The target is the CRISPR-associated protein Cas2 from Treponema sp.: MFVSIVLEPGSIDSARNIFNLLGHTGFKQIQKSCWENSSLSDADLTSLKKEMDRYTDYYDNIRIYQFPLEGKFVITELKEKKWRRLVLNSAQPKTGTSAGARRPVASKPAARPAAAPRQRPQR

The starting design is a 65-residue minibinder: MKIAKVTAYLKFKDGKRVTIGDVVLNLDNPEEREIYDSLQDLRKRLAKRYPYDRTLHIEIEEFEQ

The site lies mostly on the target's strands, where Y65, F73, L86 and L88 join loop residues F2 and F67 in a largely hydrophobic surface. The binder covers it with its helix (I35, L39, L42) and its strands (A8, L10, I20, V23, L25, L56). Binder E34, D41, R45 and D53 form salt bridges with target R84, R63, E8 and K28, respectively. All structures and effects described here come from computation, and none from experiment.

## I20L and G21L

With I20L and G21L, predicted affinity improves over the starting design. Both lie in the binder's second strand. L20 rests against target F2 and F67, as the isoleucine did. G21 only grazed target P68, whereas L21 reaches F67, P68 and F73. The pose shifts, and binder L46 meets target C34.

A leucine filling space beside aromatic rings is a plausible source of the gain, though neither mutation is tested alone. Both are carried forward.

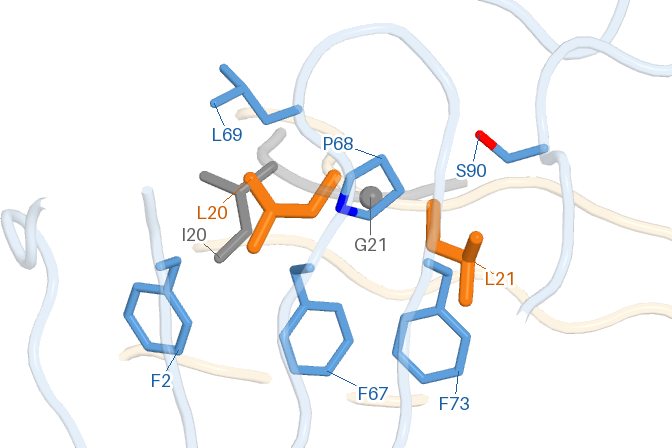
I20L and G21L near target F2, F67, P68 and F73, with old side chains in gray, new ones in orange and target residues in blue. Dashes in these pictures mark polar contacts in a single prediction; some don't hold up in repeat predictions, and the text doesn't count them.

## L56H

If L56H is tested, it should come out far behind the best design so far. L56, in the binder's third strand, lies against target F2 and F67, and with histidine there the binder cannot be placed reliably. A polar ring probably suits these phenylalanines less well than leucine does. L56 stays.

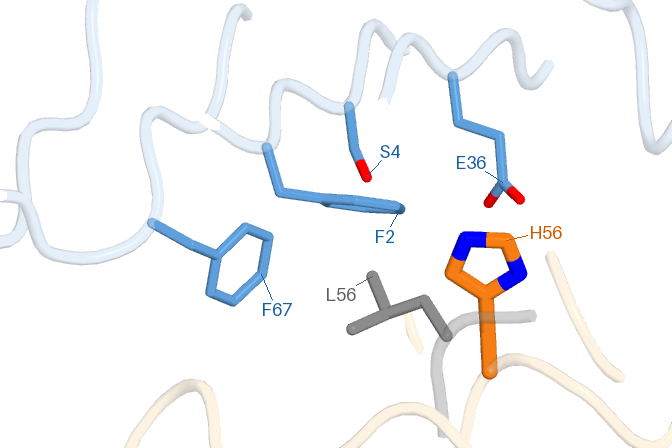
L56H laid onto the earlier design's pose, with target F2, S4, E36 and F67.

## I35W

Should the binder carry I35W, its affinity is expected to fall sharply. Helix residue I35 fits against target F73, I75 and L86, and the variant has no dependable binding pose. Tryptophan is also hydrophobic, so its bulk is the likelier problem. I35 stays.

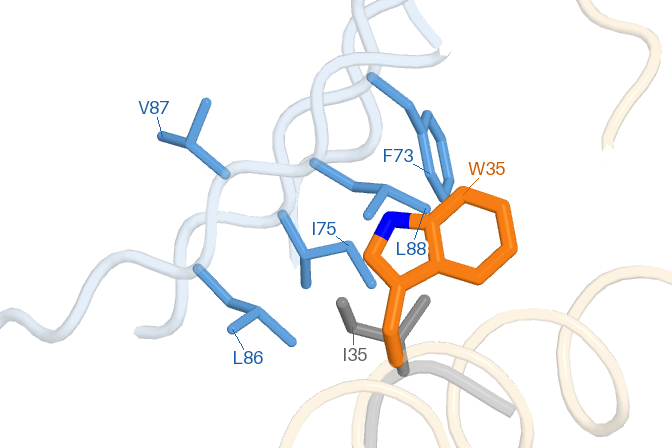
I35W beside target F73, I75, L86, V87 and L88.

## L39R and Y50N

L39R with Y50N is predicted to be strongly affinity-reducing. Helix residue L39 sits against target Y65 and F73, while loop residue Y50 has no stable contact at this stage. The variant's pose is too uncertain to assign new contacts. Burying a charge against aromatic side chains is the more obvious suspect, but the two effects cannot be separated. Neither mutation is kept.

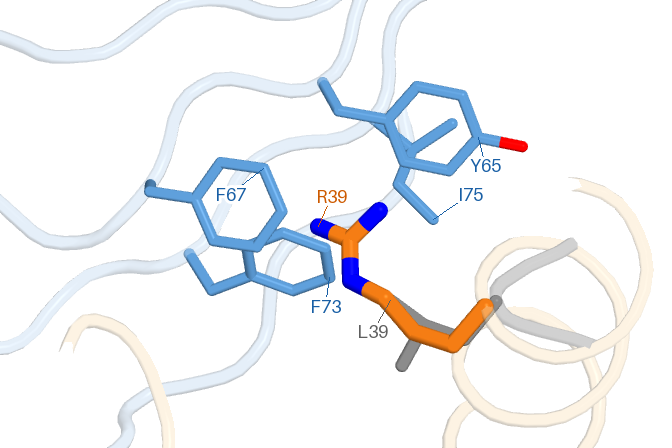
L39R laid onto the earlier design's pose, with target Y65, F67, F73 and I75.

## R45V

R45V likely makes a better binder than the best design so far. In the helix, R45 made a salt bridge with target E8 and a hydrogen bond with S33. Valine gives up both, but keeps the contacts with target V6 and C34 and the backbone hydrogen bond to Q31.

The pose shifts. Binder L42 meets target S4, binder Y52 meets target K28, and binder Y50 forms a backbone-to-backbone hydrogen bond with target I30, while binder L46 loses its hold on target C34. A compact nonpolar side chain may let this end of the helix settle better, outweighing the lost polar bonds. R45V is carried forward.

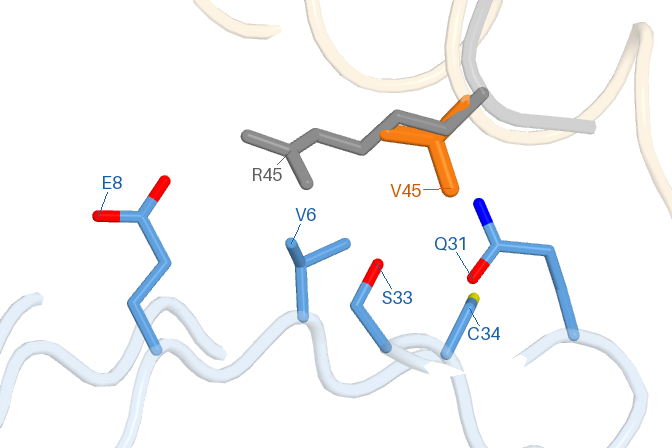
R45V among target V6, E8, Q31, S33 and C34.

## E32Q

On this prediction, E32Q would leave binding about the same. Helix residue E32 has no lasting contact, and glutamine only brushes target S90, so the charge here seems to matter little. As the pose shifts, binder L21 loses target P68, binder V45 rearranges its contacts, and binder R49 gains a hydrogen bond to the backbone of target I30. E32 stays.

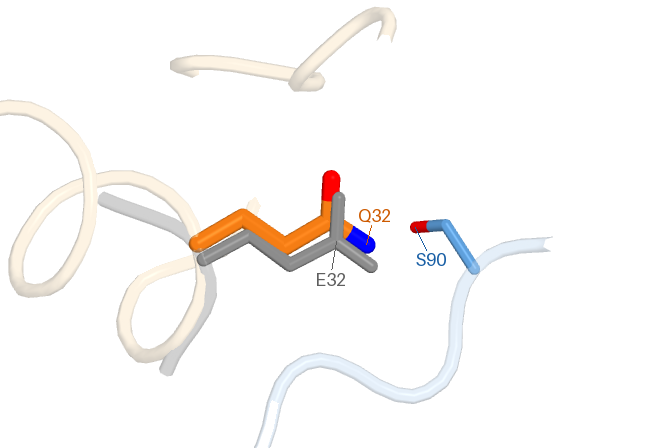
E32Q next to target S90.

## V45I and R49A

With V45I and R49A, predicted affinity is retained. I45 touches target V6 and Q31, but lacks valine's C34 contact and backbone hydrogen bond. In the following loop, A49 touches target I30 as arginine did, suggesting that this contact needs no long side chain. The pose shifts and binder Y50 lets go of target I30 and Q31, with no evident net cost. The variant is not adopted.

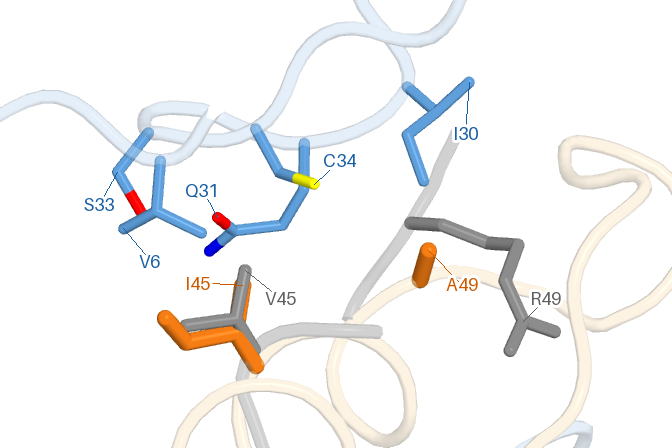
V45I and R49A, with the old binder laid onto the new pose, near target V6, I30, Q31 and C34.

## R33K and P51D

If R33K and P51D are tested together, they should come out level with the best design so far. Neither helix position 33 nor loop position 51 holds the target before or after, which fits the outcome. Elsewhere, binder V45 trades target V6 for Q31, and binder R54 loses a hydrogen bond to target S38. Neither mutation is kept.

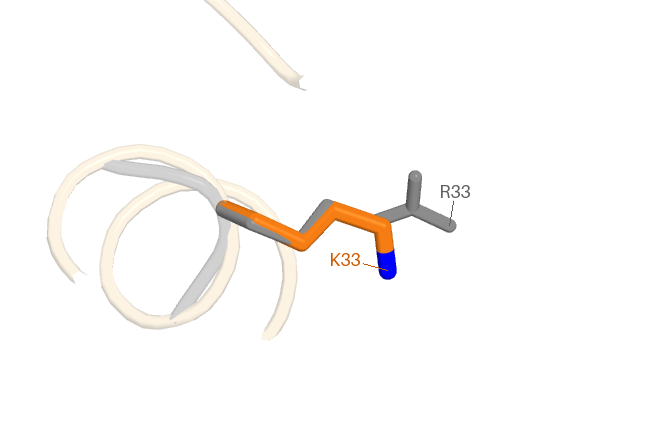
R33K, with the old binder laid onto the new pose and no target residue close enough to draw.

## R33K and L46W

Should the binder carry R33K and L46W, a steep drop in affinity is predicted. Position 33 again makes no contact. Helix residue L46 lightly touches target I30, C34 and E36, whereas tryptophan presses on I30, and binder Y50 loses its contacts with target I30 and Q31.

Since R33K was tolerated alongside P51D, suspicion falls on the indole, which may crowd this edge of the site. The Y50 losses are not a sufficient explanation, because they also accompany V45I with R49A. The variant is dropped.

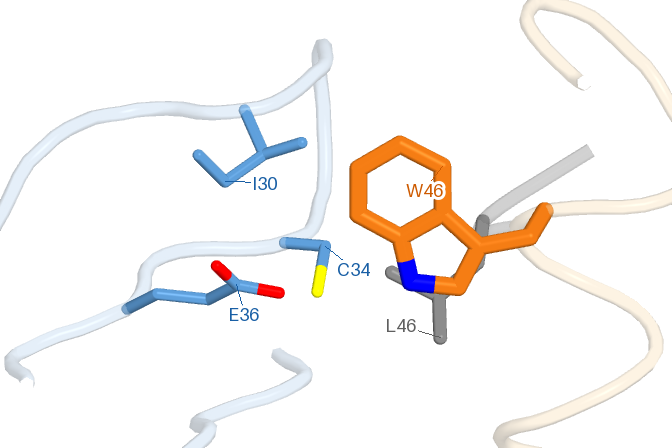
L46W beside target I30, C34 and E36.

## L20R

L20R is predicted to be affinity-neutral. In the second strand, arginine keeps leucine's contact with target F67 and exchanges F2 for L69. Its long aliphatic stem can probably cover the ring while the charge stays exposed. In the shifted pose, binder T55 picks up target F2 and binder D53 makes a backbone hydrogen bond to target K28, while binder I35 loses target F73. L20 stays.

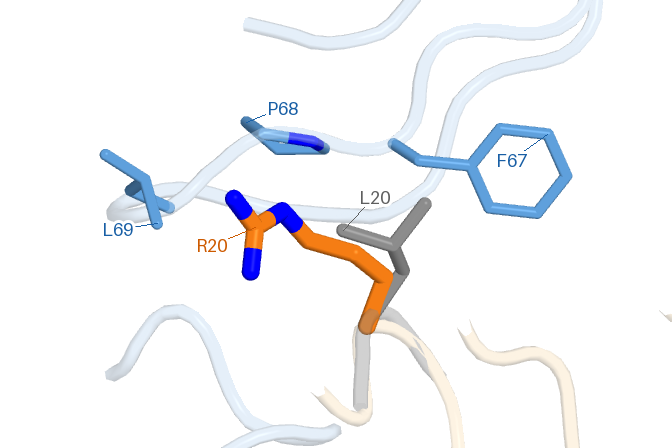
L20R, with the old binder laid onto the new pose, near target F67, P68 and L69.

## Y52P and L56H

Y52P with L56H likely makes a poorer binder than the best design so far. Loop residue Y52 lay against target K28 and I30 and hydrogen-bonded to the backbone of Q29, and proline does none of this. Binder R49 and Y50 also lose target I30.

This time H56 can be placed, touching target F2 and F67 and hydrogen-bonding to E36. Histidine can therefore fit, yet both variants containing it fall behind, consistent with a preference for leucine. The contacts do not explain why the pair suffers less than L56H alone. Neither mutation is kept.

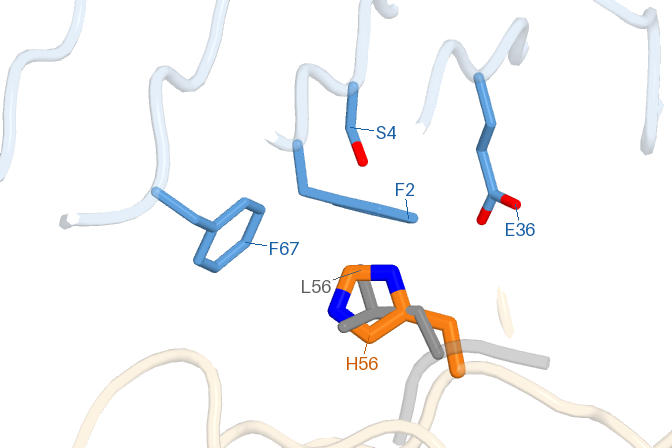
L56H with target F2, S4, E36 and F67.

## S38N and L46W

On this prediction, S38N with L46W would make binding weaker. In the helix, N38 keeps serine's contacts with target R63 and Y65, including the backbone hydrogen bond to Y65, and adds a hydrogen bond to R63 and a contact with I75. W46 again leans on target I30, and binder R49 and Y50 lose that residue as the pose shifts.

The decline is smaller than for L46W with R33K. Asparagine may offset some of the cost, but it is never tested alone. The variant is set aside.

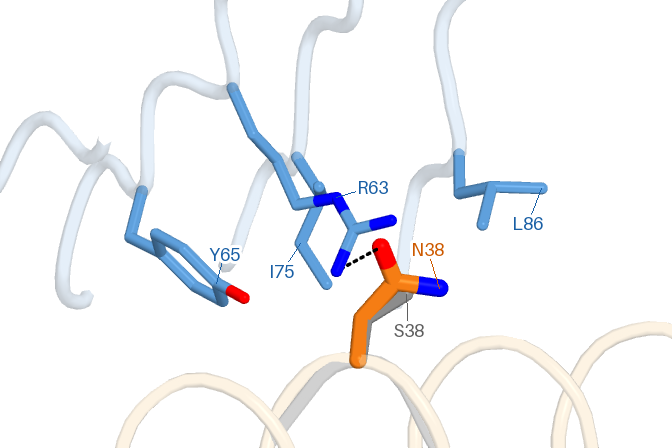
S38N, with the old binder laid onto the new pose, near target R63, Y65, I75 and L86.

## D22N and L46W

With D22N and L46W, predicted affinity is greatly diminished. Position 22, in the second strand, has no persistent contact as either residue. W46 once more sits on target I30. Binder V45 loses target V6, binder R49 loses target I30, and binder Y50 loses its backbone hydrogen bond.

L46W has now fallen behind with three different partners, which points to tryptophan being too large here. Neither mutation is kept.

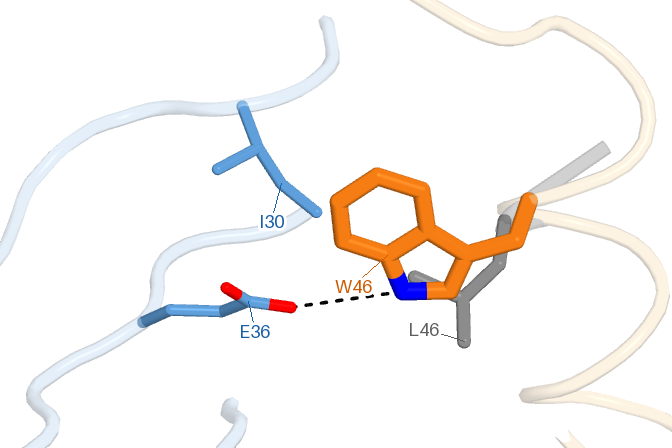
L46W, with the old binder laid onto the new pose, near target I30 and E36.

## V45I and P51D

If V45I and P51D are tested together, they should roughly match the best design so far. I45 touches target V6, Q31 and C34 without valine's backbone hydrogen bond, and D51, like the proline, stays clear of the target. Binder R49 gains target Q31, while binder Y50 loses target I30 and Q31. Position 45 appears to accept either branched side chain. The variant is not adopted.

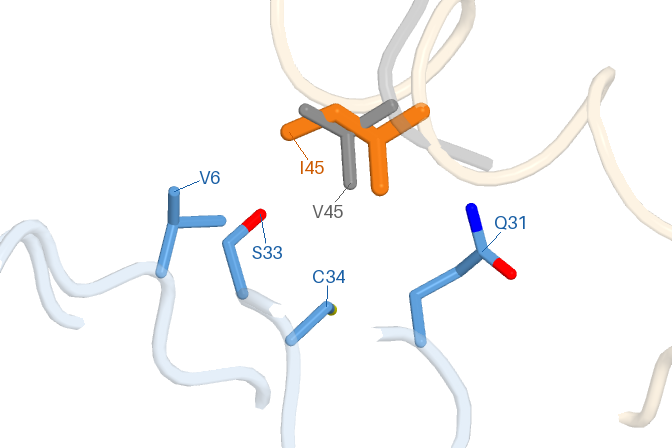
V45I among target V6, Q31, S33 and C34.

## R49A and Y50K

Should the binder carry R49A and Y50K, its affinity is expected to rise. In the loop, A49 touches target Q31 as well as I30. K50 has no stable contact, giving up tyrosine's contacts with target Q29, I30 and Q31 and its backbone hydrogen bond. The pose shifts and binder V45 gains target Q31, while binder Y52 loses target K28 and I30 and binder R54 loses target S38.

The contacts, mostly losses, do not account for the gain. R49A was level when paired with V45I, but neither mutation is isolated. Both are carried forward.

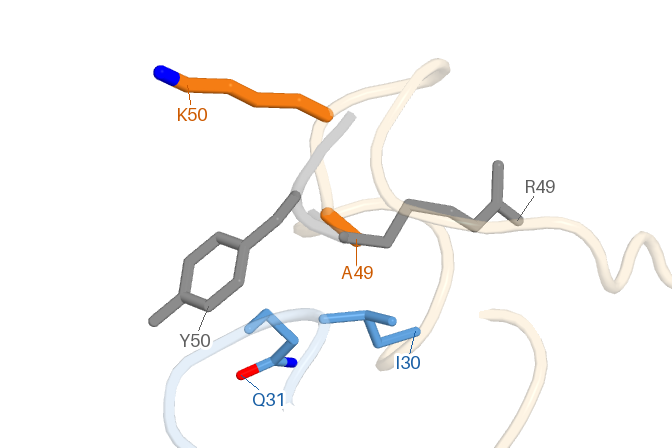
Y50K and R49A, with the old binder laid onto the new pose, near target I30 and Q31.

## P51D

P51D alone is predicted to be affinity-reducing. Neither residue holds the target, although the pose shifts, so contacts offer no explanation. The same mutation was tolerated in two pairs while the loop still had R49 and Y50. Proline's rigidity may matter more beside A49 and K50, or the earlier partners may have masked a cost. P51 stays.

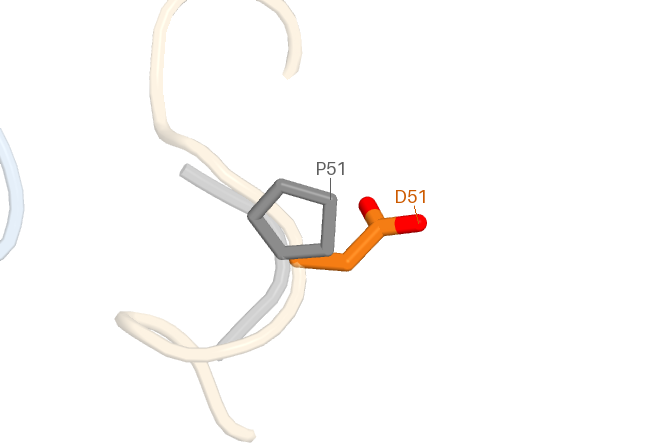
P51D, with the old binder laid onto the new pose and no target residue close enough to draw.

## The final design

The best design overall carries I20L, G21L, R45V, R49A and Y50K: MKIAKVTAYLKFKDGKRVTLLDVVLNLDNPEEREIYDSLQDLRKVLAKAKPYDRTLHIEIEEFEQ

It is predicted to bind far better than the starting design, and its interface is modelled with confidence.

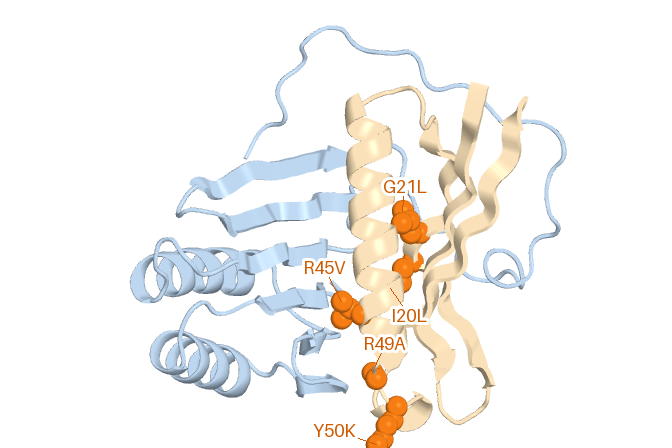
The final complex, with the target in pale blue, the binder in pale orange and side chains that differ from the start as orange spheres.

## What this target wants

The predictions favor medium-sized aliphatic side chains over the target's hydrophobic surface. Binder L21, L42 and L56 surround target F67, with A8, L10 and L20 completing the cover of F67 and F2. Binder L21, I35 and L39 meet target F73, and binder V23 and L25 meet target L88. Polar support comes from binder E34 and D41, paired with target R84 and R63, and from the backbone hydrogen bond between binder S38 and target Y65, though the two salt bridges are never tested by mutation.

Near target V6, Q31 and C34, the predictions favor valine or isoleucine at binder position 45, even at the price of arginine's salt bridge. In the following loop they favor A49 with K50, and P51 kept beside them. Binder position 20 tolerates arginine, and positions 32 and 33 appear to accept conservative changes.

They disfavor tryptophan at binder position 35 and histidine at 56 and, on evidence from paired mutations only, tryptophan at 46 and possibly arginine at 39. Side chains that fit the available space generally fare better in these predictions than larger ones, and extra hydrogen bonds are no guarantee of a gain.